# An antibody Fv at the surface of a cyanobacterial DUF2555 protein

The target was a DUF2555 domain-containing protein from Cyanophyceae: MTAFSLGQLNVSTLTETDIAELATRLEQDAYTNAFEGLKDWHLLRAIAFQRPELVEQYLYLLDLEAYDES

The starting design was an antibody Fv: VH: EVQLVESGGALVQPGRSLRLSCAASGFTFEDYFMHWVRQAPGKGLEWVSGIYGDGIYAGYADSVKGRFTISRDNAKNSLYLQVNSLRAEDTALYYCVKEDVHYRGGNRVSAQMLYWGQGTLVTVSS VL: DIVMTQFPLSLPVTPGEPASISCRSSQSLLLRGGNNFLDWYLQKPGQSPQLLIYLGSNRFSGVPDRFSGSGSGTDFTLKISRVEAEDVGVYYCMQNRGRPTFGQGTRLEIK

Backbone model:
Amino acid sequence: MTAFSLGQLNVSTLTETDIAELATRLEQDAYTNAFEGLKDWHLLRAIAFQRPELVEQYLYLLDLEAYDES
Amino acid sequence: EVQLVESGGALVQPGRSLRLSCAASGFTFEDYFMHWVRQAPGKGLEWVSGIYGDGIYAGYADSVKGRFTISRDNAKNSLYLQVNSLRAEDTALYYCVKEDVHYRGGNRVSAQMLYWGQGTLVTVSS
Amino acid sequence: DIVMTQFPLSLPVTPGEPASISCRSSQSLLLRGGNNFLDWYLQKPGQSPQLLIYLGSNRFSGVPDRFSGSGSGTDFTLKISRVEAEDVGVYYCMQNRGRPTFGQGTRLEIK
């Protein structure tokens, strides 16, 4: 996480490009470790709590694969 | 084991302020979304606020927006709720809540309000 | 915010008989992966809430198999196949597709 880490930026300063980059990372799920993916997943949720209009089209990323009940 | 201990609730007059605290232990505090959920006496549950990371990403229920401020101190494993301009309808037991993330095959799939403290009581009465 | 509506609000039940609690959301809780972002909680008398069902239909660890969740989209049901005395309390549905919101609660009591 670079200049856009949760601890360093206010959600009100996020641009549509920032959100699209976040969404791309989540869609590709090519993280080198699970911790980095979890941070982005929580970031999407945090943005949705504060500024849902920025991420409504991306909320599907909270659920990228079918849940396996077995 | 996860423990959440709330404090700071009191009997106060309308218009006053309180700071609620939650001391957390048994997990890596900074990694988790934390919430405040309240319950008025004899009433249902109401989500109040949630926060992730180093404290900038906070959301609020409309009923408390502008009056309440959630914060956390990750070095002290503590969650806070500053409750200002208190009204009679803010009377409630305030729970500190930790999310847990459900994984399947190493992938995150959901987060649930899994661990709840015992609550701290705020009573707003003239 | 997404409004969650439960019925009934009060549910007296004879021990050993089934119980059914409904929950309706003002928006669909179903996401692309096929999961519904709907959880069920039980608050027993004098206790903090505890998770029963997550993602619409999955029993949390340690929850007896007499509890089941079903439904999709906007309409959800929690069923208890055979009510026991320990099941007394208030049941809440909650959504976390957005900012979390709870139903009003259903108070289950033994007759």

The site was largely helical. The heavy chain faced target His42, Arg45 and Ala46, both chains met target Phe49, and light CDR-L1 lay against target Tyr60, Leu62 and Asp63. All structures and outcomes here were predicted by computer, and none was measured. Numbering is sequential along each chain, following no antibody scheme.

## The Phe49 contact and the light CDR-L1 edge

Step 1, light p.Arg99Asp/p.Pro100Ser, was predicted to impair binding and was dropped. Both original residues had rested against target Phe49, whereas the variant could not be placed reliably. Short polar side chains may cover an aromatic ring poorly.

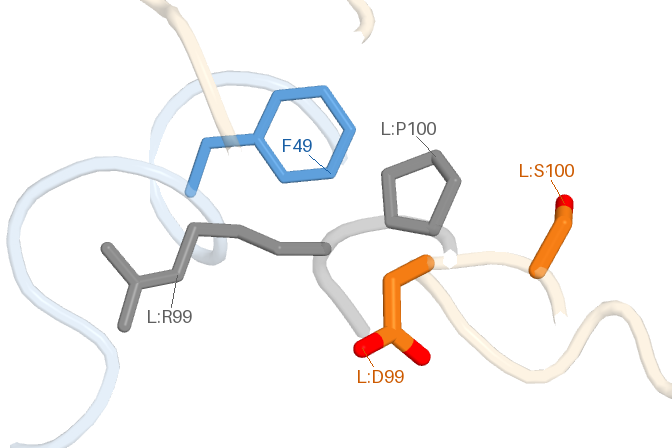
Light p.Arg99Asp/p.Pro100Ser beside target Phe49, with old side chains gray, new ones orange and target residues blue. Each close-up shows one of several predicted models, with close polar atoms joined by dashes; only those that persist from model to model count as bonds in the text.

With heavy p.Arg108Gln / light p.Gly33His in step 2, the modelled interaction got stronger, and both replacements were kept. Heavy Gln108 gave up arginine's salt bridge to target Asp29 and found no stable partner. Light Gly33 had held target Asp63 through its backbone alone, while histidine added packing and a side-chain hydrogen bond. Heavy Tyr103 also gained contact with target Leu38, so the benefit could have come from either chain.

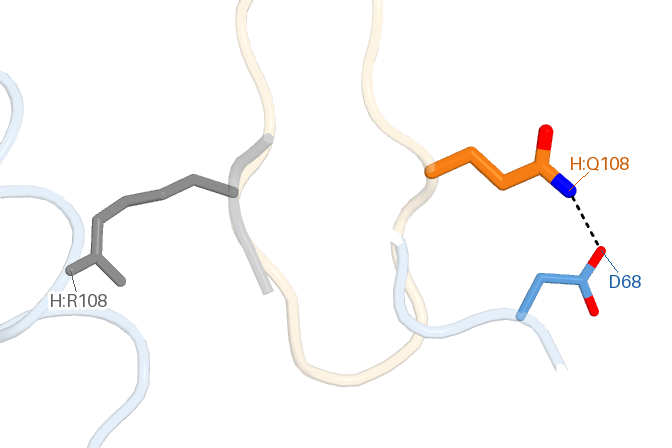
Heavy p.Arg108Gln near target Asp68, with the old binder superposed on the new pose.

Step 3, heavy p.Tyr52Glu / light p.Leu31Pro, greatly underperformed the best design so far in silico and was discarded. Heavy Tyr52 had contacted target Leu6 and His42, and light Leu31 had met target Tyr60, Leu62 and Asp63. No dependable pose emerged, perhaps because glutamate removed aromatic surface or proline constrained the loop.

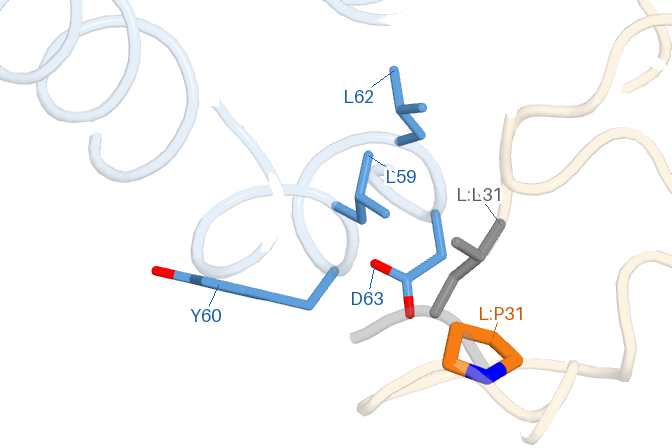
Light p.Leu31Pro with target Leu59, Tyr60, Leu62 and Asp63.

Heavy p.Ile56Arg / light p.Arg32Tyr, in step 4, was expected to reduce affinity sharply and was rejected. Light Arg32 had hydrogen-bonded to the backbone of target Leu26, Glu27 and Tyr60, and the heavy Ile56 backbone to target Gln50. Tyrosine lacks arginine's array of donors, but the variant's placement was too uncertain to establish a cause.

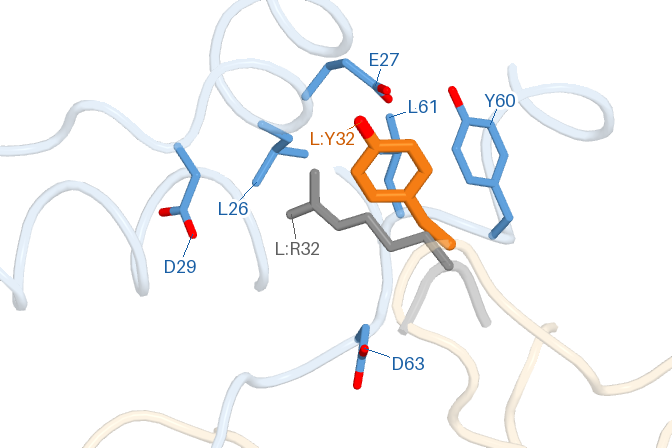
Light p.Arg32Tyr, superposed on the earlier pose, with target Leu26, Glu27, Tyr60 and Asp63.

## The Arg45 helix and the CDR3 loops

Step 5, heavy p.Phe33Trp/p.Glu99Asp, was predicted to improve binding and became the best design so far. Like phenylalanine, heavy Trp33 lay against target Ala46 and Phe49, but it also met target Arg45 and hydrogen-bonded to target His42. Heavy Asp99 preserved the salt bridge to target Arg45 with a shorter side chain. An indole offers both a broad face and a donor, which plausibly suited this mixed surface, although neither replacement was tested alone.

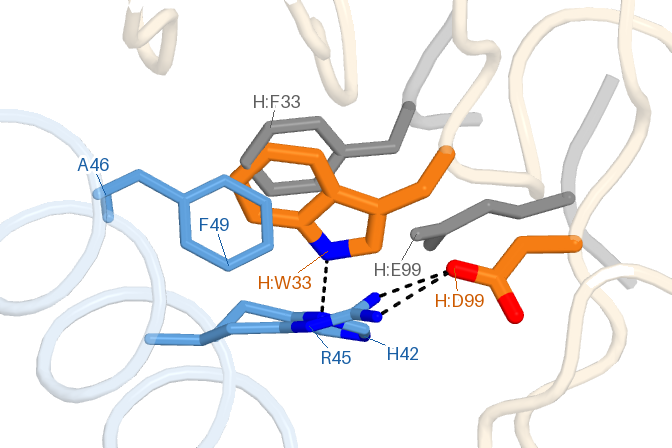
Heavy p.Phe33Trp/p.Glu99Asp with target His42, Arg45, Ala46 and Phe49.

In step 6, heavy p.Asp99Gln / light p.Arg99Met made the modelled interaction much weaker and was not retained. The pose moved, and heavy Gln99 offered target Arg45 a hydrogen bond in place of the salt bridge. Light Met99 still reached target Phe49 but lost target Pro52. The missing charge pair was a likely contributor.

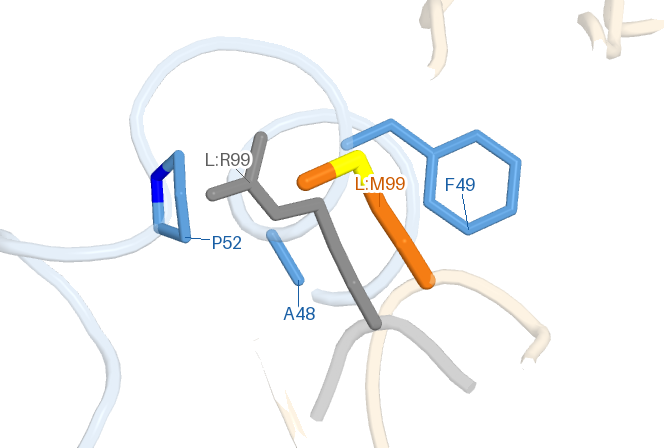
Light p.Arg99Met with target Ala48, Phe49 and Pro52.

Light p.Arg97Trp/p.Gly98Tyr underperformed badly in silico in step 7 and was set aside. Light Trp97 kept arginine's contact with target Leu59 but not with target Tyr60. Light Tyr98 pressed against target Pro52 and Leu59, where glycine had hardly reached the surface. The Fv shifted, suggesting too little room for the added bulk.

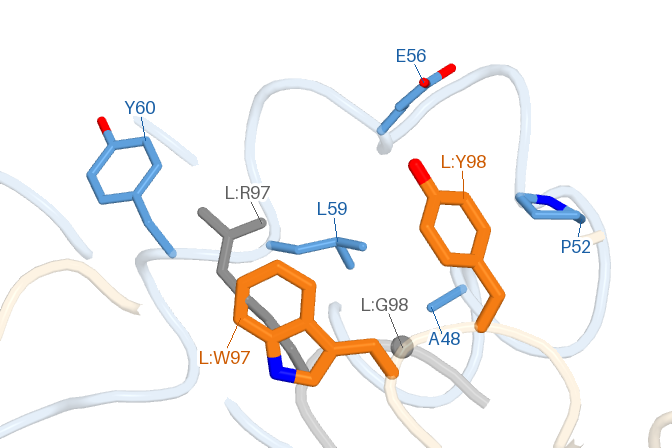
Light p.Arg97Trp/p.Gly98Tyr with target Pro52, Glu56, Leu59 and Tyr60.

Step 8, light p.Arg32Asn/p.Arg99Asn, was predicted to impair binding severely and was abandoned. By then light Arg32 formed salt bridges with target Glu27 and Asp63, while light Arg99 covered target Phe49 and Pro52. Short, neutral asparagine probably could not fill these roles, though no trustworthy pose was available to show it.

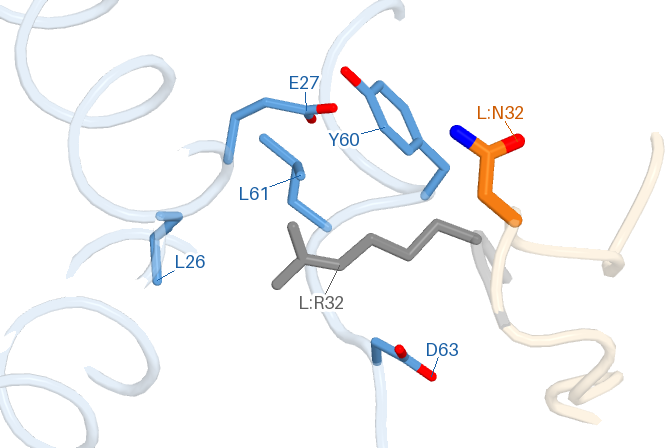
Light p.Arg32Asn, superposed on the earlier pose, with target Leu26, Glu27, Tyr60 and Asp63.

Lower affinity was expected from step 9, heavy p.Arg104Phe / light p.Phe37Leu, which was not kept. Heavy Phe104 traded salt bridges with target Asp29 and Asp63 for a nonpolar contact with target Leu38. Light Leu37 lost the ring's packing against target Leu64 and only grazed target Leu62. Either loss could have mattered.

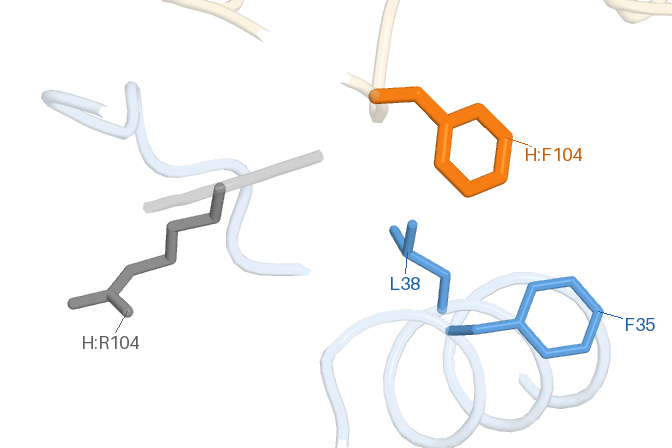
Heavy p.Arg104Phe with target Phe35 and Leu38, the old binder superposed on the new pose.

## Heavy CDR-H2 and the target's Asp63 loop

Step 10, heavy p.Gly55Asp/p.Ile56Asp, outperformed the step 5 design in silico and was carried forward. Heavy position 55, previously free, now brushed target Gly7, while heavy position 56 lost its faint contacts with target Gly7 and Gln50. Elsewhere, the heavy Gly105 backbone gained a hydrogen bond to target Glu65, and light Arg32 lost its salt bridge to target Glu27. These contacts did not readily explain the gain.

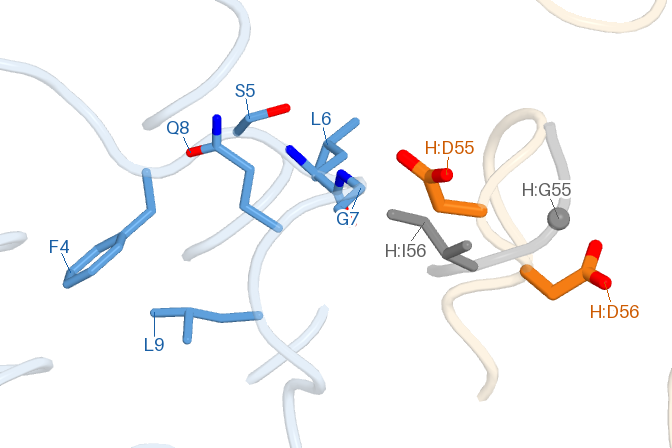
Heavy p.Gly55Asp/p.Ile56Asp beside target Phe4 through Leu9.

The modelled interaction got far weaker with heavy p.Gly59Phe / light p.Asn35Leu in step 11, and the pair was dropped. Heavy Phe59 covered target Ala46, Phe49 and Gln50 far more fully than glycine had, but nearby heavy Tyr57 and Ala58 lost contacts with target Leu43 and Gln50, respectively. Light Leu35 could not repeat asparagine's hydrogen bond to the target Leu64 backbone. The new packing apparently failed to repay these losses.

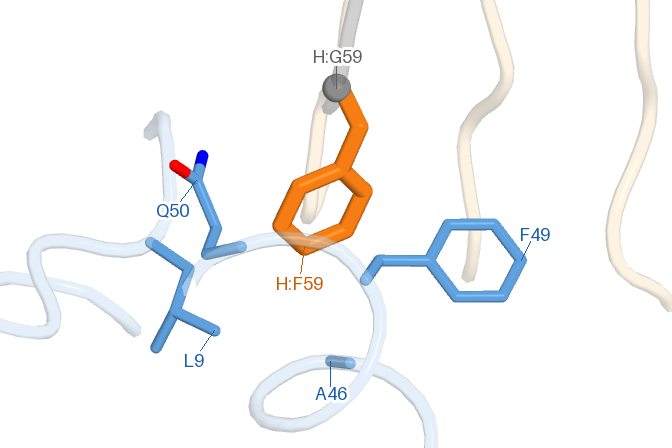
Heavy p.Gly59Phe with target Leu9, Ala46, Phe49 and Gln50, the old binder superposed on the new pose.

Step 12, heavy p.Gly106Arg / light p.Arg32Asp, was predicted to impair binding and was rejected. Heavy position 106 was marginal before and after. Light Asp32 still held target Tyr60, but it lost the salt bridge to target Asp63 and put a negative charge near target Glu27, where repulsion was likely.

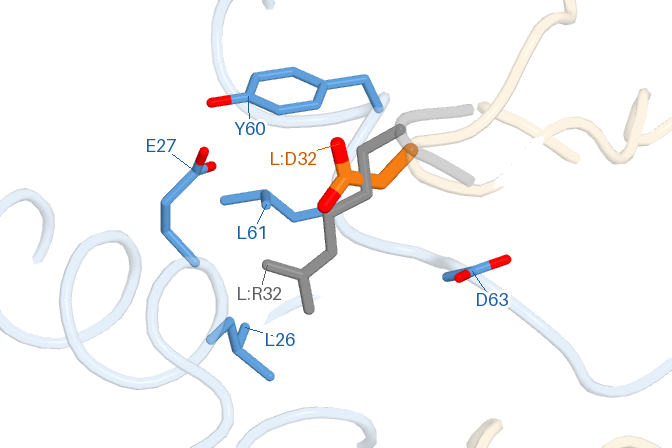
Light p.Arg32Asp with target Leu26, Glu27, Tyr60 and Asp63.

For heavy p.Gly59Ile / light p.Phe37Tyr, in step 13, the expected fall in affinity was large, and the step 10 design stood. Heavy Gly59 had sat at the edge of target Phe49 and Gln50, and light Phe37 against target Leu64. The variant had no reliable placement. Together with step 11, this suggested crowding at heavy position 59, though the added hydroxyl might also have interfered.

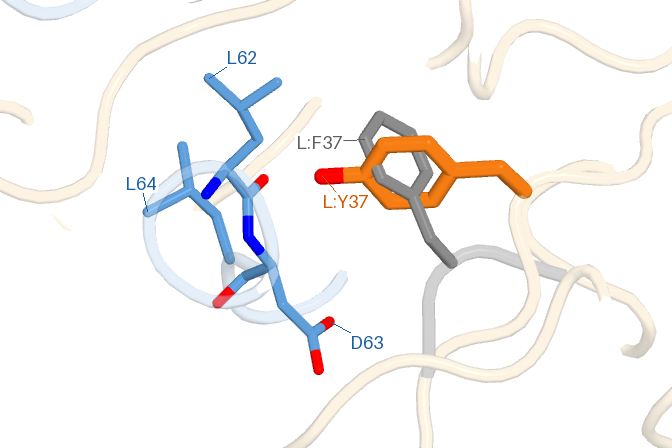
Light p.Phe37Tyr with target Leu62, Asp63 and Leu64.

## Heavy CDR-H3 and its neighbouring loops

Step 14, heavy p.Val101Ile/p.Asn107Arg, left predicted binding about the same and was not adopted. Heavy Val101 had packed against target Trp41 and Leu64, whereas isoleucine, in a shifted pose, only skimmed target His42 and Leu64. Heavy position 107 had no lasting contact in either form. A new hydrogen bond from heavy Gln112 to target Arg45 may have offset the losses, which included the heavy Arg104 salt bridges.

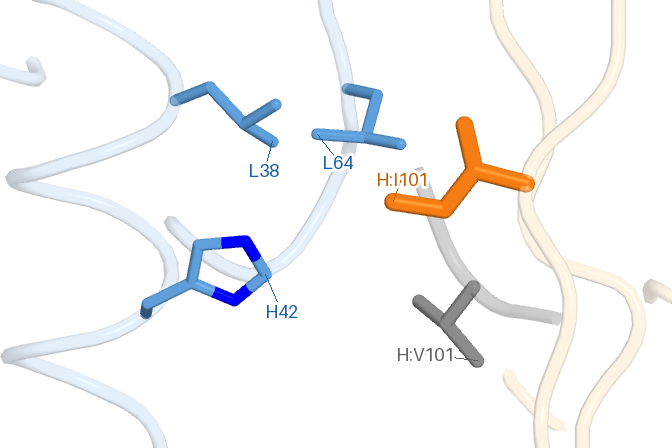
Heavy p.Val101Ile with target Leu38, His42 and Leu64, the old binder superposed on the new pose.

Heavy p.Ala58Thr/p.Asn107Arg, in step 15, roughly matched the best design so far in silico without displacing it. Heavy Thr58 kept the hydrogen bond to target Gln50, as befits a bond made by the backbone, and heavy Arg107 again found no partner. The heavy Arg104 salt bridges disappeared, while heavy Tyr57 gained contact with target Leu9.

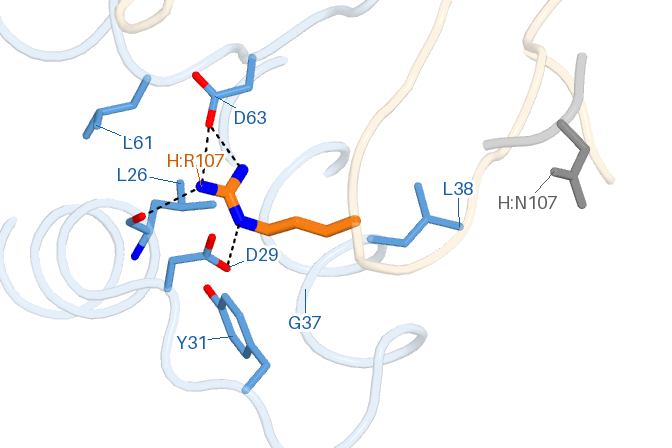
Heavy p.Asn107Arg with target Asp29, Tyr31, Leu38 and Asp63, the old binder superposed on the new pose.

In step 16, heavy p.Tyr52Gly / light p.Leu55Gln weakened the modelled interaction and was discarded. Heavy Tyr52 had both packed against and hydrogen-bonded to target His42, and light Leu55 had covered target Leu64 and Ala66. Neither new residue engaged the target and the pose moved, consistent with a loss of useful packing.

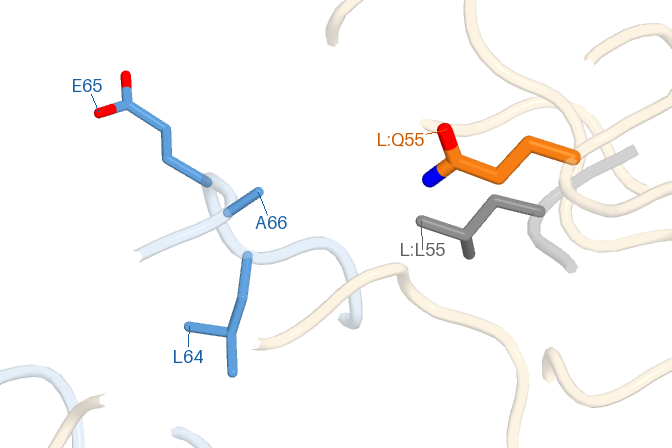
Light p.Leu55Gln with target Leu64, Glu65 and Ala66.

Step 17, heavy p.Asp99Lys / light p.Arg97Asn, was expected to reduce affinity greatly and was not kept. Heavy Lys99 put a positive charge beside target Arg45 in place of the salt bridge. In the altered pose, light Asn97 retained target Leu59 but lost target Tyr60. As in step 6, the result pointed to a need for an acid opposite target Arg45.

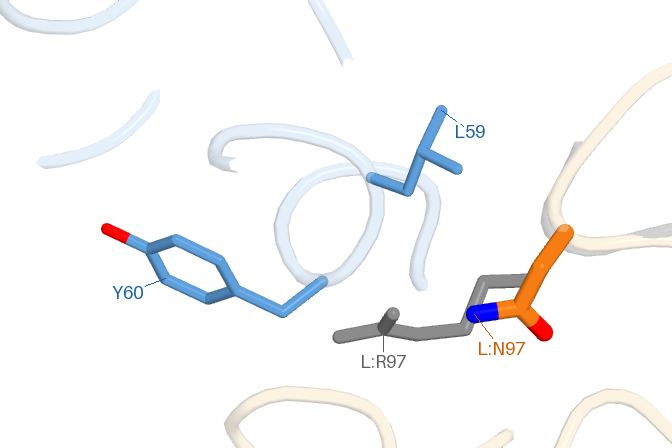
Light p.Arg97Asn with target Leu59 and Tyr60.

With heavy p.His102Thr / light p.Arg32Trp in step 18, predicted affinity was essentially unchanged, and the pair was not adopted. Heavy Thr102 shed only glancing contacts. Light Trp32 lost the salt bridge to target Asp63, but in a shifted pose it lay against target Glu27 and Tyr60 and kept the backbone bond to the latter. Packing may have substituted for charge.

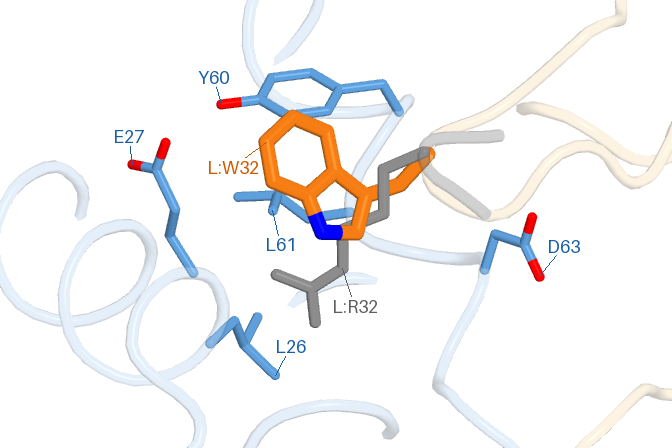
Light p.Arg32Trp with target Leu26, Glu27, Tyr60 and Asp63.

## The interface as a whole

The best design overall came from step 10 and carried heavy p.Phe33Trp/p.Gly55Asp/p.Ile56Asp/p.Glu99Asp/p.Arg108Gln and light p.Gly33His. It far outperformed the start in silico, and its interface was predicted with moderate confidence.

Its sequence was: VH: EVQLVESGGALVQPGRSLRLSCAASGFTFEDYWMHWVRQAPGKGLEWVSGIYGDDDYAGYADSVKGRFTISRDNAKNSLYLQVNSLRAEDTALYYCVKDDVHYRGGNQVSAQMLYWGQGTLVTVSS VL: DIVMTQFPLSLPVTPGEPASISCRSSQSLLLRHGNNFLDWYLQKPGQSPQLLIYLGSNRFSGVPDRFSGSGSGTDFTLKISRVEAEDVGVYYCMQNRGRPTFGQGTRLEIK

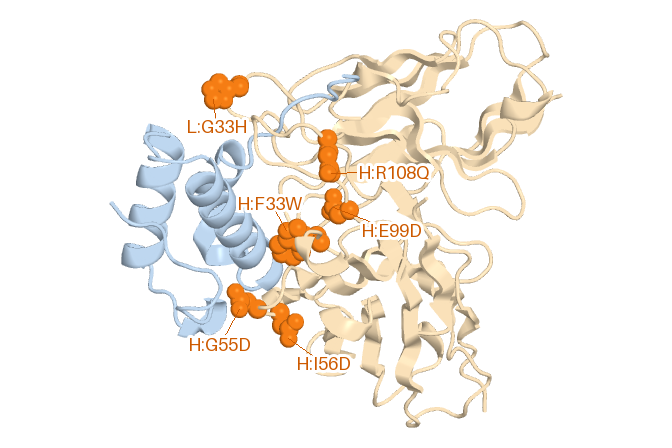
The final complex, with the target pale blue, the Fv pale orange and side chains that differ from the start as orange spheres.

The predictions favored an acid at heavy position 99 opposite target Arg45, with hydrogen-bonding aromatics, heavy Trp33 and Tyr52, at target His42. They also favored keeping target Phe49 enclosed by heavy Trp33 and Trp47 and light Arg99 and Pro100. Along target Leu59 to Ala66, the preferred design combined packing from light Leu31, Phe37, Leu55 and Arg97 with hydrogen bonds from light His33 and Asn35. Light position 32 suited arginine and appeared to tolerate tryptophan, whereas pairs containing tyrosine, asparagine or aspartate there fared worse. The aspartates at heavy positions 55 and 56 were favored for no evident structural reason, and the heavy Arg104 salt bridges could be lost at no net predicted cost.

Because replacements always came in pairs, these preferences remain inferences. On that footing, the predictions argued against like charges beside target Arg45 or Glu27, bulk at heavy position 59 or light positions 97 and 98, and short polar residues where larger or nonpolar side chains covered the target.